# Nanobody variants against a halobacterial output domain

The target is a Halobacterial output domain-containing protein: MSDGPGRSRDATPISVALPEAVAAAKGVDVLSLPPLSTEVDLEALDDLVESSGDELRISFDIRGLRIEVAGDGSVRVE

The starting nanobody, numbered sequentially like the target: QVQLVESGGGLVQAGGSLRLSCAASGSTSGLRFMGWYRQAPGKQRELVATILSDGIIAYADSVKGRFTISRDNAKNTVYLQMNSLKPEDTAVYYCRHSLRRRGGVYDYWGQGTQVTVSS

Co-folded model of the target and the binder:
């Protein structure tokens, strides 16, 4: 993990944070969740968030949930 | 081996609209995302809007609700509809495509198109 500006080296990658947030919202274990990588390119999301400033906002629907990802890497399920 | 050509920039009054186009030539196989960046004089280039190959769309907060990114796969073209333009939107707008190819991830950029919003 690089020491660059913006999201810190302690930030959880979207490829980890998103499945955990979806599983939590559905009340299931993340290991029981069908893989999200079949529906969304998690590596591309990680790269966008890592290369973007705090102003980036990503909103989309997946598995019946509305997701917001912020430029700092935080994930919110609505 | 991908060339991107932006068009649609120009001078417009505040409150007006413009539609930018970015036509890609060459193969875009392996596309991960495509989008628009802008750079105003004396400022760093910033992401404006992006659309991922799976259809997920992201916007900078400063343009959300006013700008809409879209694509036409038949024409190999990505668009940025810019409504309710403000003087602070004045910048050179650049198209970017990110592709996964043999050998890694490759970024391609257009030459830019000027957008000027007068008050």
């Amino acid at each position: 993990m690089s020491d660059g500006p913006g999201r810190s080296r302690d930030a959880t990658p979207i490829s980890v944070a998103l499945p955990e947030a979806v599983a939590a919202a559905k009340g299931v274990d993340v290991l029981s969740l069908p893989p999200l990588s079949t529906e969304v390119d998690l590596e591309a999301l990680d790269d966008l968030v890592e290369s973007s400033g705090d102003e980036l906002r990503i909103s989309f629907d997946i598995r019946g949930l509305r997701i917001e990802v912020a430029g700092d890497g935080s994930v919110r399920v609505e | 081996q991908v060339q991107l050509v932006e068009s649609g920039g120009g001078l417009v009054q505040a409150g007006g609209s413009l539609r930018l186009s970015c036509a890609a030539s060459g193969s875009t196989s392996g596309l991960r995302f495509m989008g628009w960046y802008r750079q105003a004089p004396g400022k760093q280039r910033e992401l404006v809007a992006t659309i991922l190959s799976d259809g997920i769309i992201a916007y900078a907060d400063s343009v959300k609700g006013r700008f809409t990114i879209s694509r036409d796969n038949a024409k190999n073209t990505v668009y940025l509809q810019m409504n309710s333009l403000k003087p602070e939107d004045t910048a050179v707008y650049y198209c970017r495509h990110s592709l996964r190819r043999r050998g890694g991830v490759y970024d391609y950029w257009g030459q830019g198109t000027q957008v000027t919003v007068s008050s």

All structures and binding effects here are computational predictions, with no experimental measurement behind them.

## 1. What does Arg100Phe do?

Predicted binding is reduced. The binder's Arg100, in CDR3, forms a salt bridge with Glu43 on a target helix. Phenylalanine has no charge to offer, which may be why the variant cannot be placed reliably.

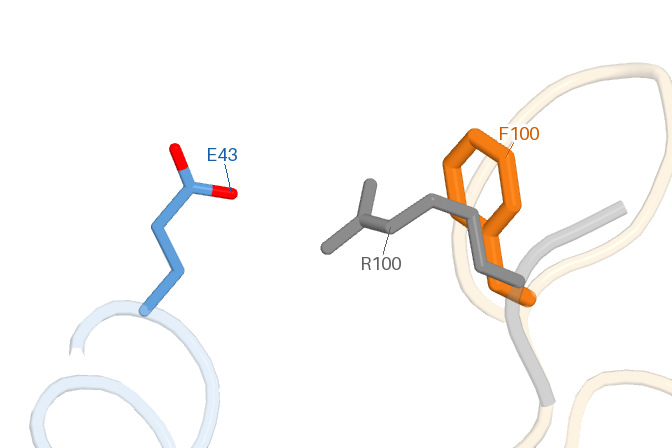
Arg100Phe beside target Glu43, with the old side chain gray, the new one orange and target residues blue. Dashes in these pictures mark polar contacts in a single prediction; only those that persist from model to model count as bonds in the text.

## 2. How does Thr50Glu fare?

The modelled interface deteriorates sharply. Thr50, in the binder's CDR2, rests against target Leu48. The variant's pose is uncertain, but a longer, charged side chain probably suits this nonpolar spot poorly.

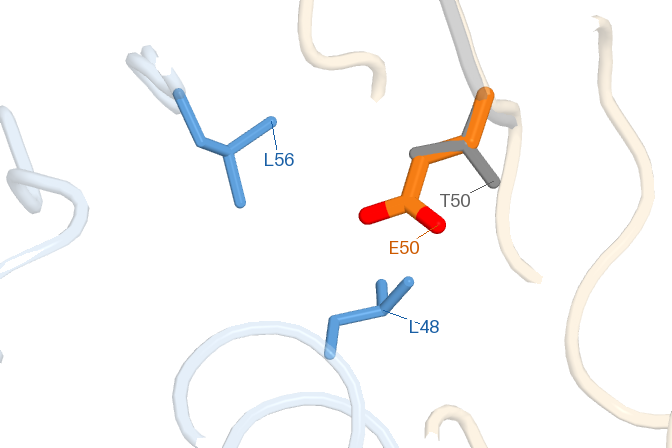
Thr50Glu laid onto the parent's pose, with target Leu48 and Leu56.

## 3. What follows from Arg32Tyr, Phe33Asn and Ile56Leu?

The predicted effect is strongly negative. In the parent sequence, CDR1 pairs Arg32 with target Asp47 and sets Phe33 against target Leu48, while CDR2's Ile56 meets target Val40 and Phe60. No dependable pose emerges. Losing a charge and an aromatic ring could both matter, but their effects cannot be separated from the leucine's.

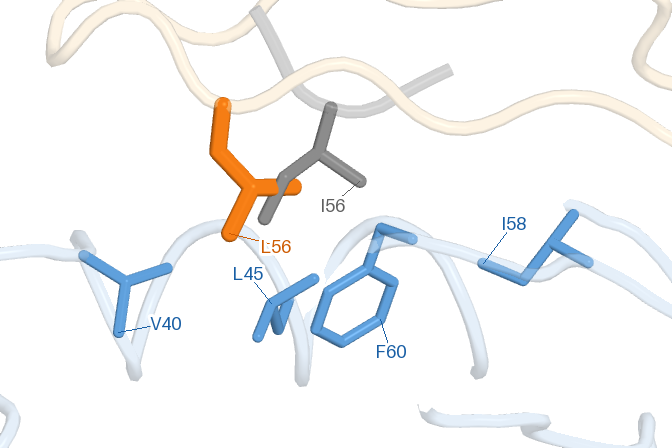
Ile56Leu with target Val40, Leu45, Ile58 and Phe60.

## 4. What about Arg32Tyr, Asp54Gly and Arg100Tyr?

Together they are predicted to impair binding severely. They remove the arginines that pair with target Asp47 and Glu43, along with the CDR2 aspartate that hydrogen-bonds to the backbone of target Asp41. The loss of these polar anchors may explain the unsettled pose, though no single mutation can be blamed.

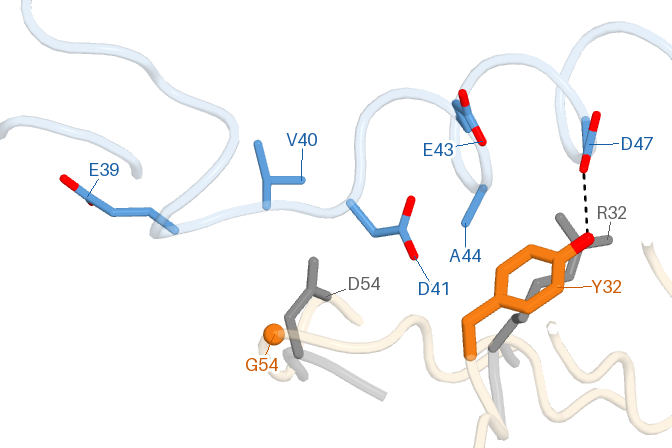
Arg32Tyr and Asp54Gly near target Val40, Asp41, Ala44 and Asp47.

## 5. What happens with Arg96Gly?

The modelled interaction gets weaker. The binder's Arg96 only grazes target Ser51, so its contacts hardly explain the result or the doubtful placement. Glycine might loosen CDR3, or the positive charge might be useful near an acidic target.

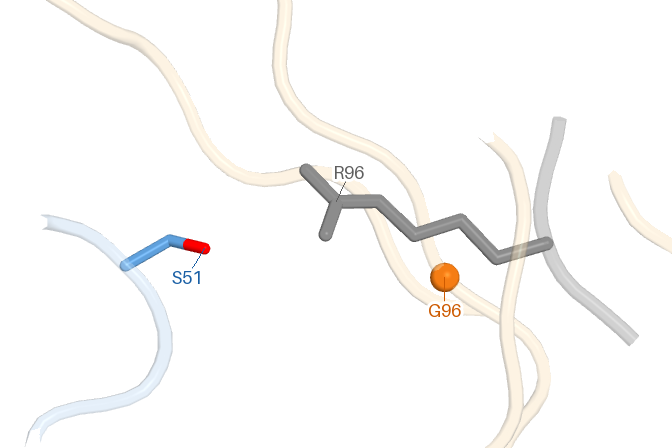
Arg96Gly beside target Ser51.

## 6. What is the effect of Leu52Phe?

Predicted binding is greatly improved. Leu52, in CDR2, lies against Leu45 and Leu48 of the target helix. Phenylalanine keeps these contacts and reaches Ala44, suggesting that its broad ring covers the nonpolar face more fully. In the binder's framework, Tyr37 gains a hydrogen bond to target Ser52, and Leu47 now meets target Leu48. This variant becomes the parent sequence.

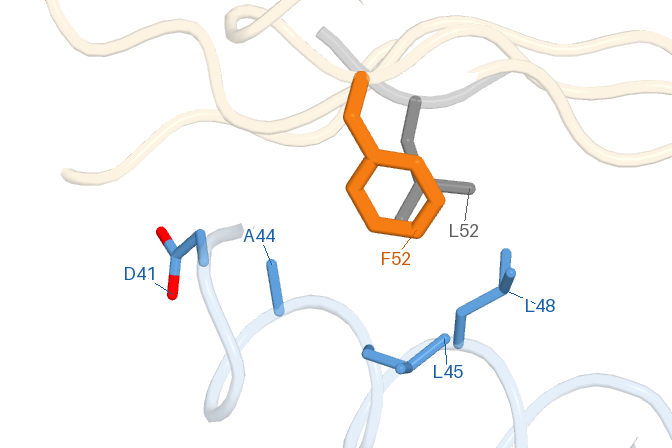
Leu52Phe with target Ala44, Leu45 and Leu48.

## 7. How do Arg32Ser, Phe52His and Tyr59Ile work together?

The modelled interaction becomes much weaker, and the pose is unreliable. Serine cannot keep Arg32's salt bridge to target Asp47, and histidine brings polarity to the patch that Phe52 covers. Both are plausible causes. The binder's Tyr59 bonds to target Ser59 through the backbone, which isoleucine could in principle also do.

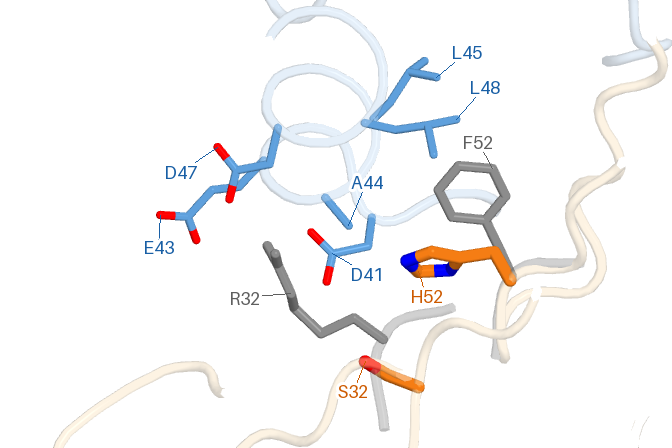
Phe52His and Arg32Ser laid onto the parent's pose, with target Ala44, Leu45, Asp47 and Leu48.

## 8. What does Ile57Leu bring?

Predicted binding is essentially unchanged. Either side chain at this CDR2 position only brushes target Ser59 and Phe60, so its branching probably matters little. The parent sequence keeps Ile57.

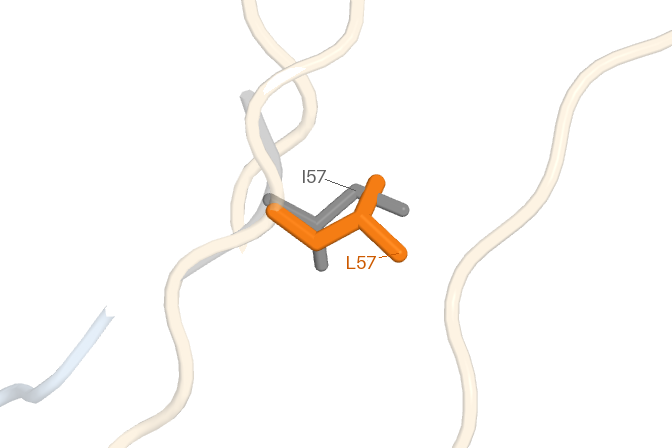
Ile57Leu, with no target residue near enough to draw.

## 9. How is Phe52Tyr received?

It is predicted to impair binding badly. The binder's Phe52 sits against target Ala44, Leu45 and Leu48, and tyrosine adds only a hydroxyl. With no trustworthy pose the cause is uncertain, but that group may be crowded or buried without a hydrogen-bond partner.

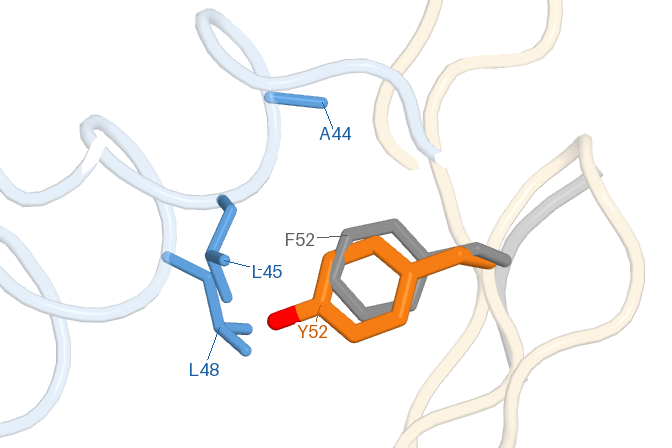
Phe52Tyr laid onto the parent's pose, with target Ala44, Leu45 and Leu48.

## 10. Where does Ile57Val lead?

The predicted effect is about neutral. Valine makes the same glancing contact with target Ser59 and Phe60. The binder's neighboring Ile56 gains contact with target Ile62, without evident benefit, and the parent sequence is retained.

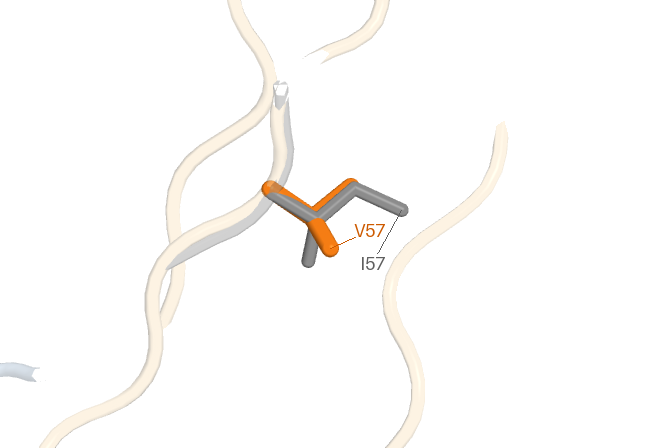
Ile57Val, with no target residue within drawing range.

## 11. What comes of Ala58His?

The modelled interface deteriorates greatly. Ala58, in CDR2, nestles against Phe60 on a target strand. The variant has no well-defined placement, perhaps because a bulky, polar ring cannot fit where a methyl group sits.

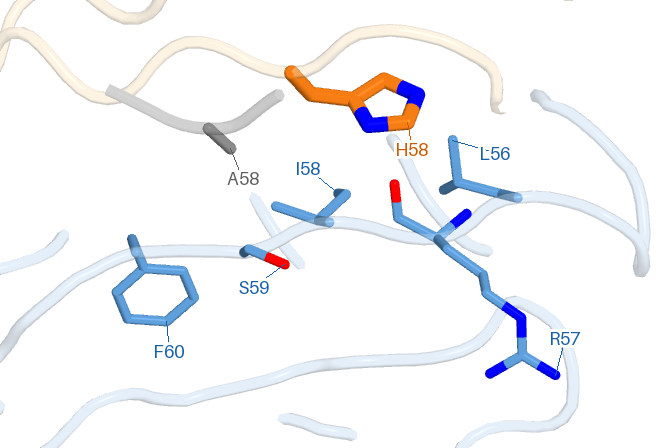
Ala58His beside target residues Leu56 through Phe60.

## 12. What do Arg32Asn, Asp54Trp and Arg96Gly do?

Predicted binding is heavily reduced, leaving the pose in doubt. The replaced side chains supply a salt bridge to target Asp47, a hydrogen bond to the target's Asp41 backbone and, in this parent, a hydrogen bond from Arg96 to target Ser51. Arg96Gly is unfavorable alone in variant 5, but each mutation's share here is unknown.

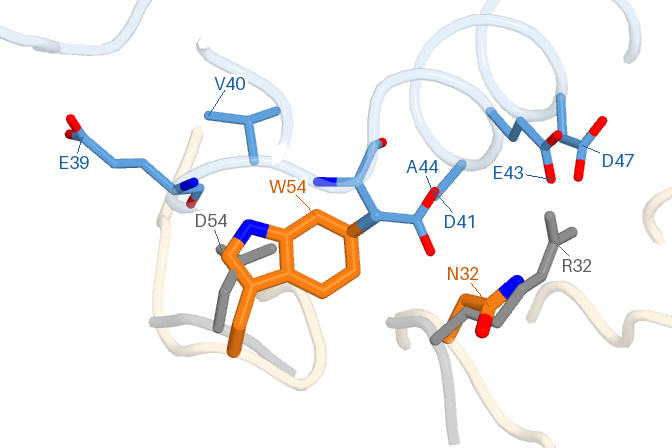
Asp54Trp and Arg32Asn near target Glu39, Val40, Asp41 and Asp47.

## 13. How does Ile56Met turn out?

The modelled interaction gets stronger. Like isoleucine, methionine at this CDR2 position touches target Val40 and Phe60, and the binder's Phe52 now reaches Val40 too. The flexible side chain may let this nonpolar cluster settle more closely. Met56 enters the parent sequence.

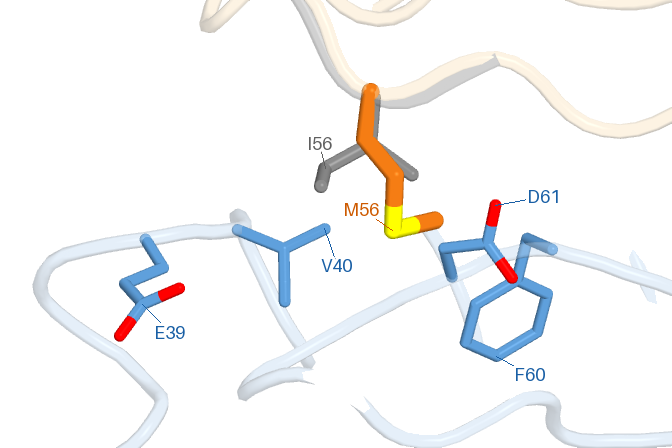
Ile56Met with target Val40 and Phe60.

## 14. What results from Asp54Arg, Met56Ile and Tyr59Ile?

The predicted effect is positive, and all three mutations pass into the parent sequence. Arg54 stays against target Glu39 but gives up the aspartate's contact with Val40 and hydrogen bond to the Asp41 backbone. A positive charge plausibly suits this acidic stretch, although no salt bridge is modelled.

The restored Ile56 touches target Phe60 and Ile62, whereas methionine meets Val40 and Phe60. Ile59 preserves the backbone hydrogen bond to target Ser59, and the binder's Asp61 no longer lies near the like-charged target Glu68. The gain cannot be assigned to any one mutation.

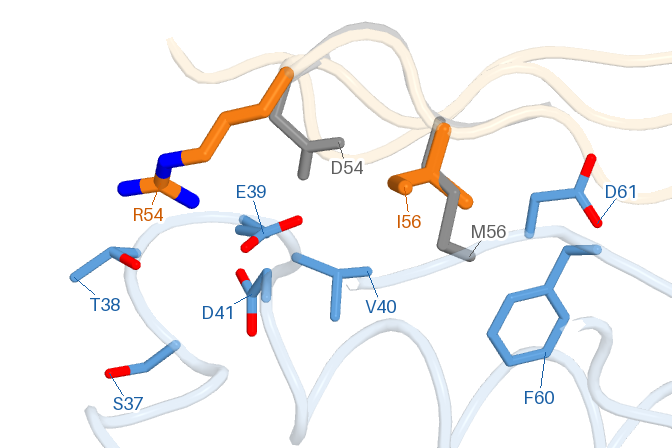
Met56Ile and Asp54Arg near target Glu39, Val40, Asp41 and Phe60.

## 15. What does Phe52Leu do in this setting?

Predicted binding is reduced. Phenylalanine spans target Val40, Ala44, Leu45 and Leu48, whereas leucine holds only Leu45. The binder's Arg54 and Ile56 pick up contact with Val40, apparently without making up the loss. As in variant 6, the ring seems to cover this patch better, and Phe52 stays.

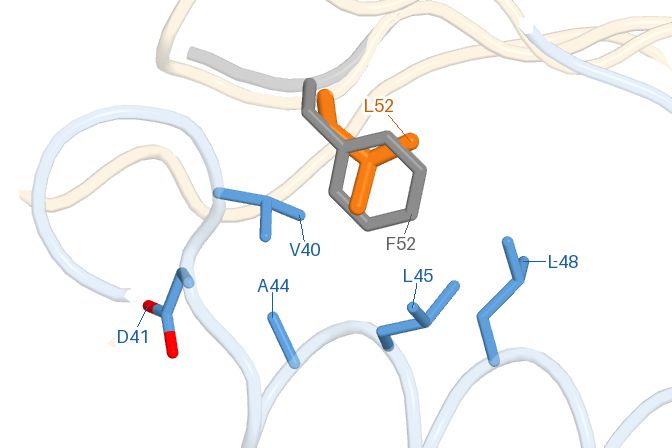
Phe52Leu with target Val40, Ala44, Leu45 and Leu48.

## 16. What is the outcome of Ile56Tyr?

The modelled interface deteriorates substantially. Tyr56 keeps contact with target Ile62 and hydrogen-bonds to Glu39, but leaves Phe60. The binder's Ala58 also loses target Phe60, Phe52 loses target Val40, and Asp61 again approaches target Glu68. Even with another new hydrogen bond, from Arg54 to the target's Thr38 backbone, the polar gains appear not to repay the disrupted packing. Ile56 is kept.

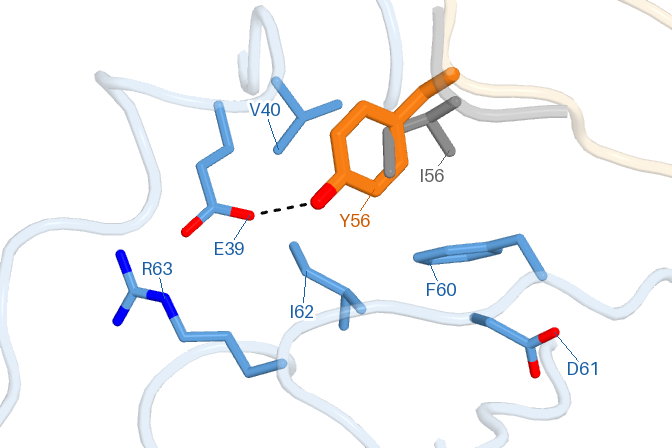
Ile56Tyr with target Glu39, Val40, Phe60 and Ile62.

## What does this target want from a binder?

The best design is variant 14, which differs from the start by Leu52Phe, Asp54Arg and Tyr59Ile. Its predicted binding is greatly improved and its interface is modelled with confidence.

Its sequence is: QVQLVESGGGLVQAGGSLRLSCAASGSTSGLRFMGWYRQAPGKQRELVATIFSRGIIAIADSVKGRFTISRDNAKNTVYLQMNSLKPEDTAVYYCRHSLRRRGGVYDYWGQGTQVTVSS

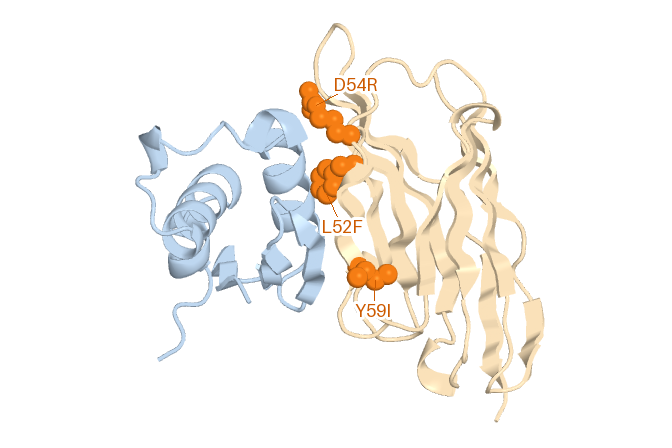
The final complex, with the target pale blue, the binder pale orange and side chains that differ from the start as orange spheres.

The predictions favor nonpolar coverage of target Val40, Ala44, Leu45 and Leu48. Phenylalanine at binder position 52 does this best among the residues tried, flanked by Phe33, Leu47 and Thr50. Against target Phe60, they favor a small residue at binder position 58 and an aliphatic one, isoleucine or methionine, at 56. Binder position 59 bonds through its backbone and accepts isoleucine in the best design, while 57 tolerates leucine or valine.

Around this core, the predictions favor positive charge, with binder Arg100 facing target Glu43 and Arg96 near target Ser51. Arg32, paired with target Asp47, and Arg54, beside target Glu39, fit the pattern, though neither is tested alone. The binder changes to avoid are glutamate at 50, tyrosine at 52 or 56, histidine at 58 and removal of the arginines at 96 and 100.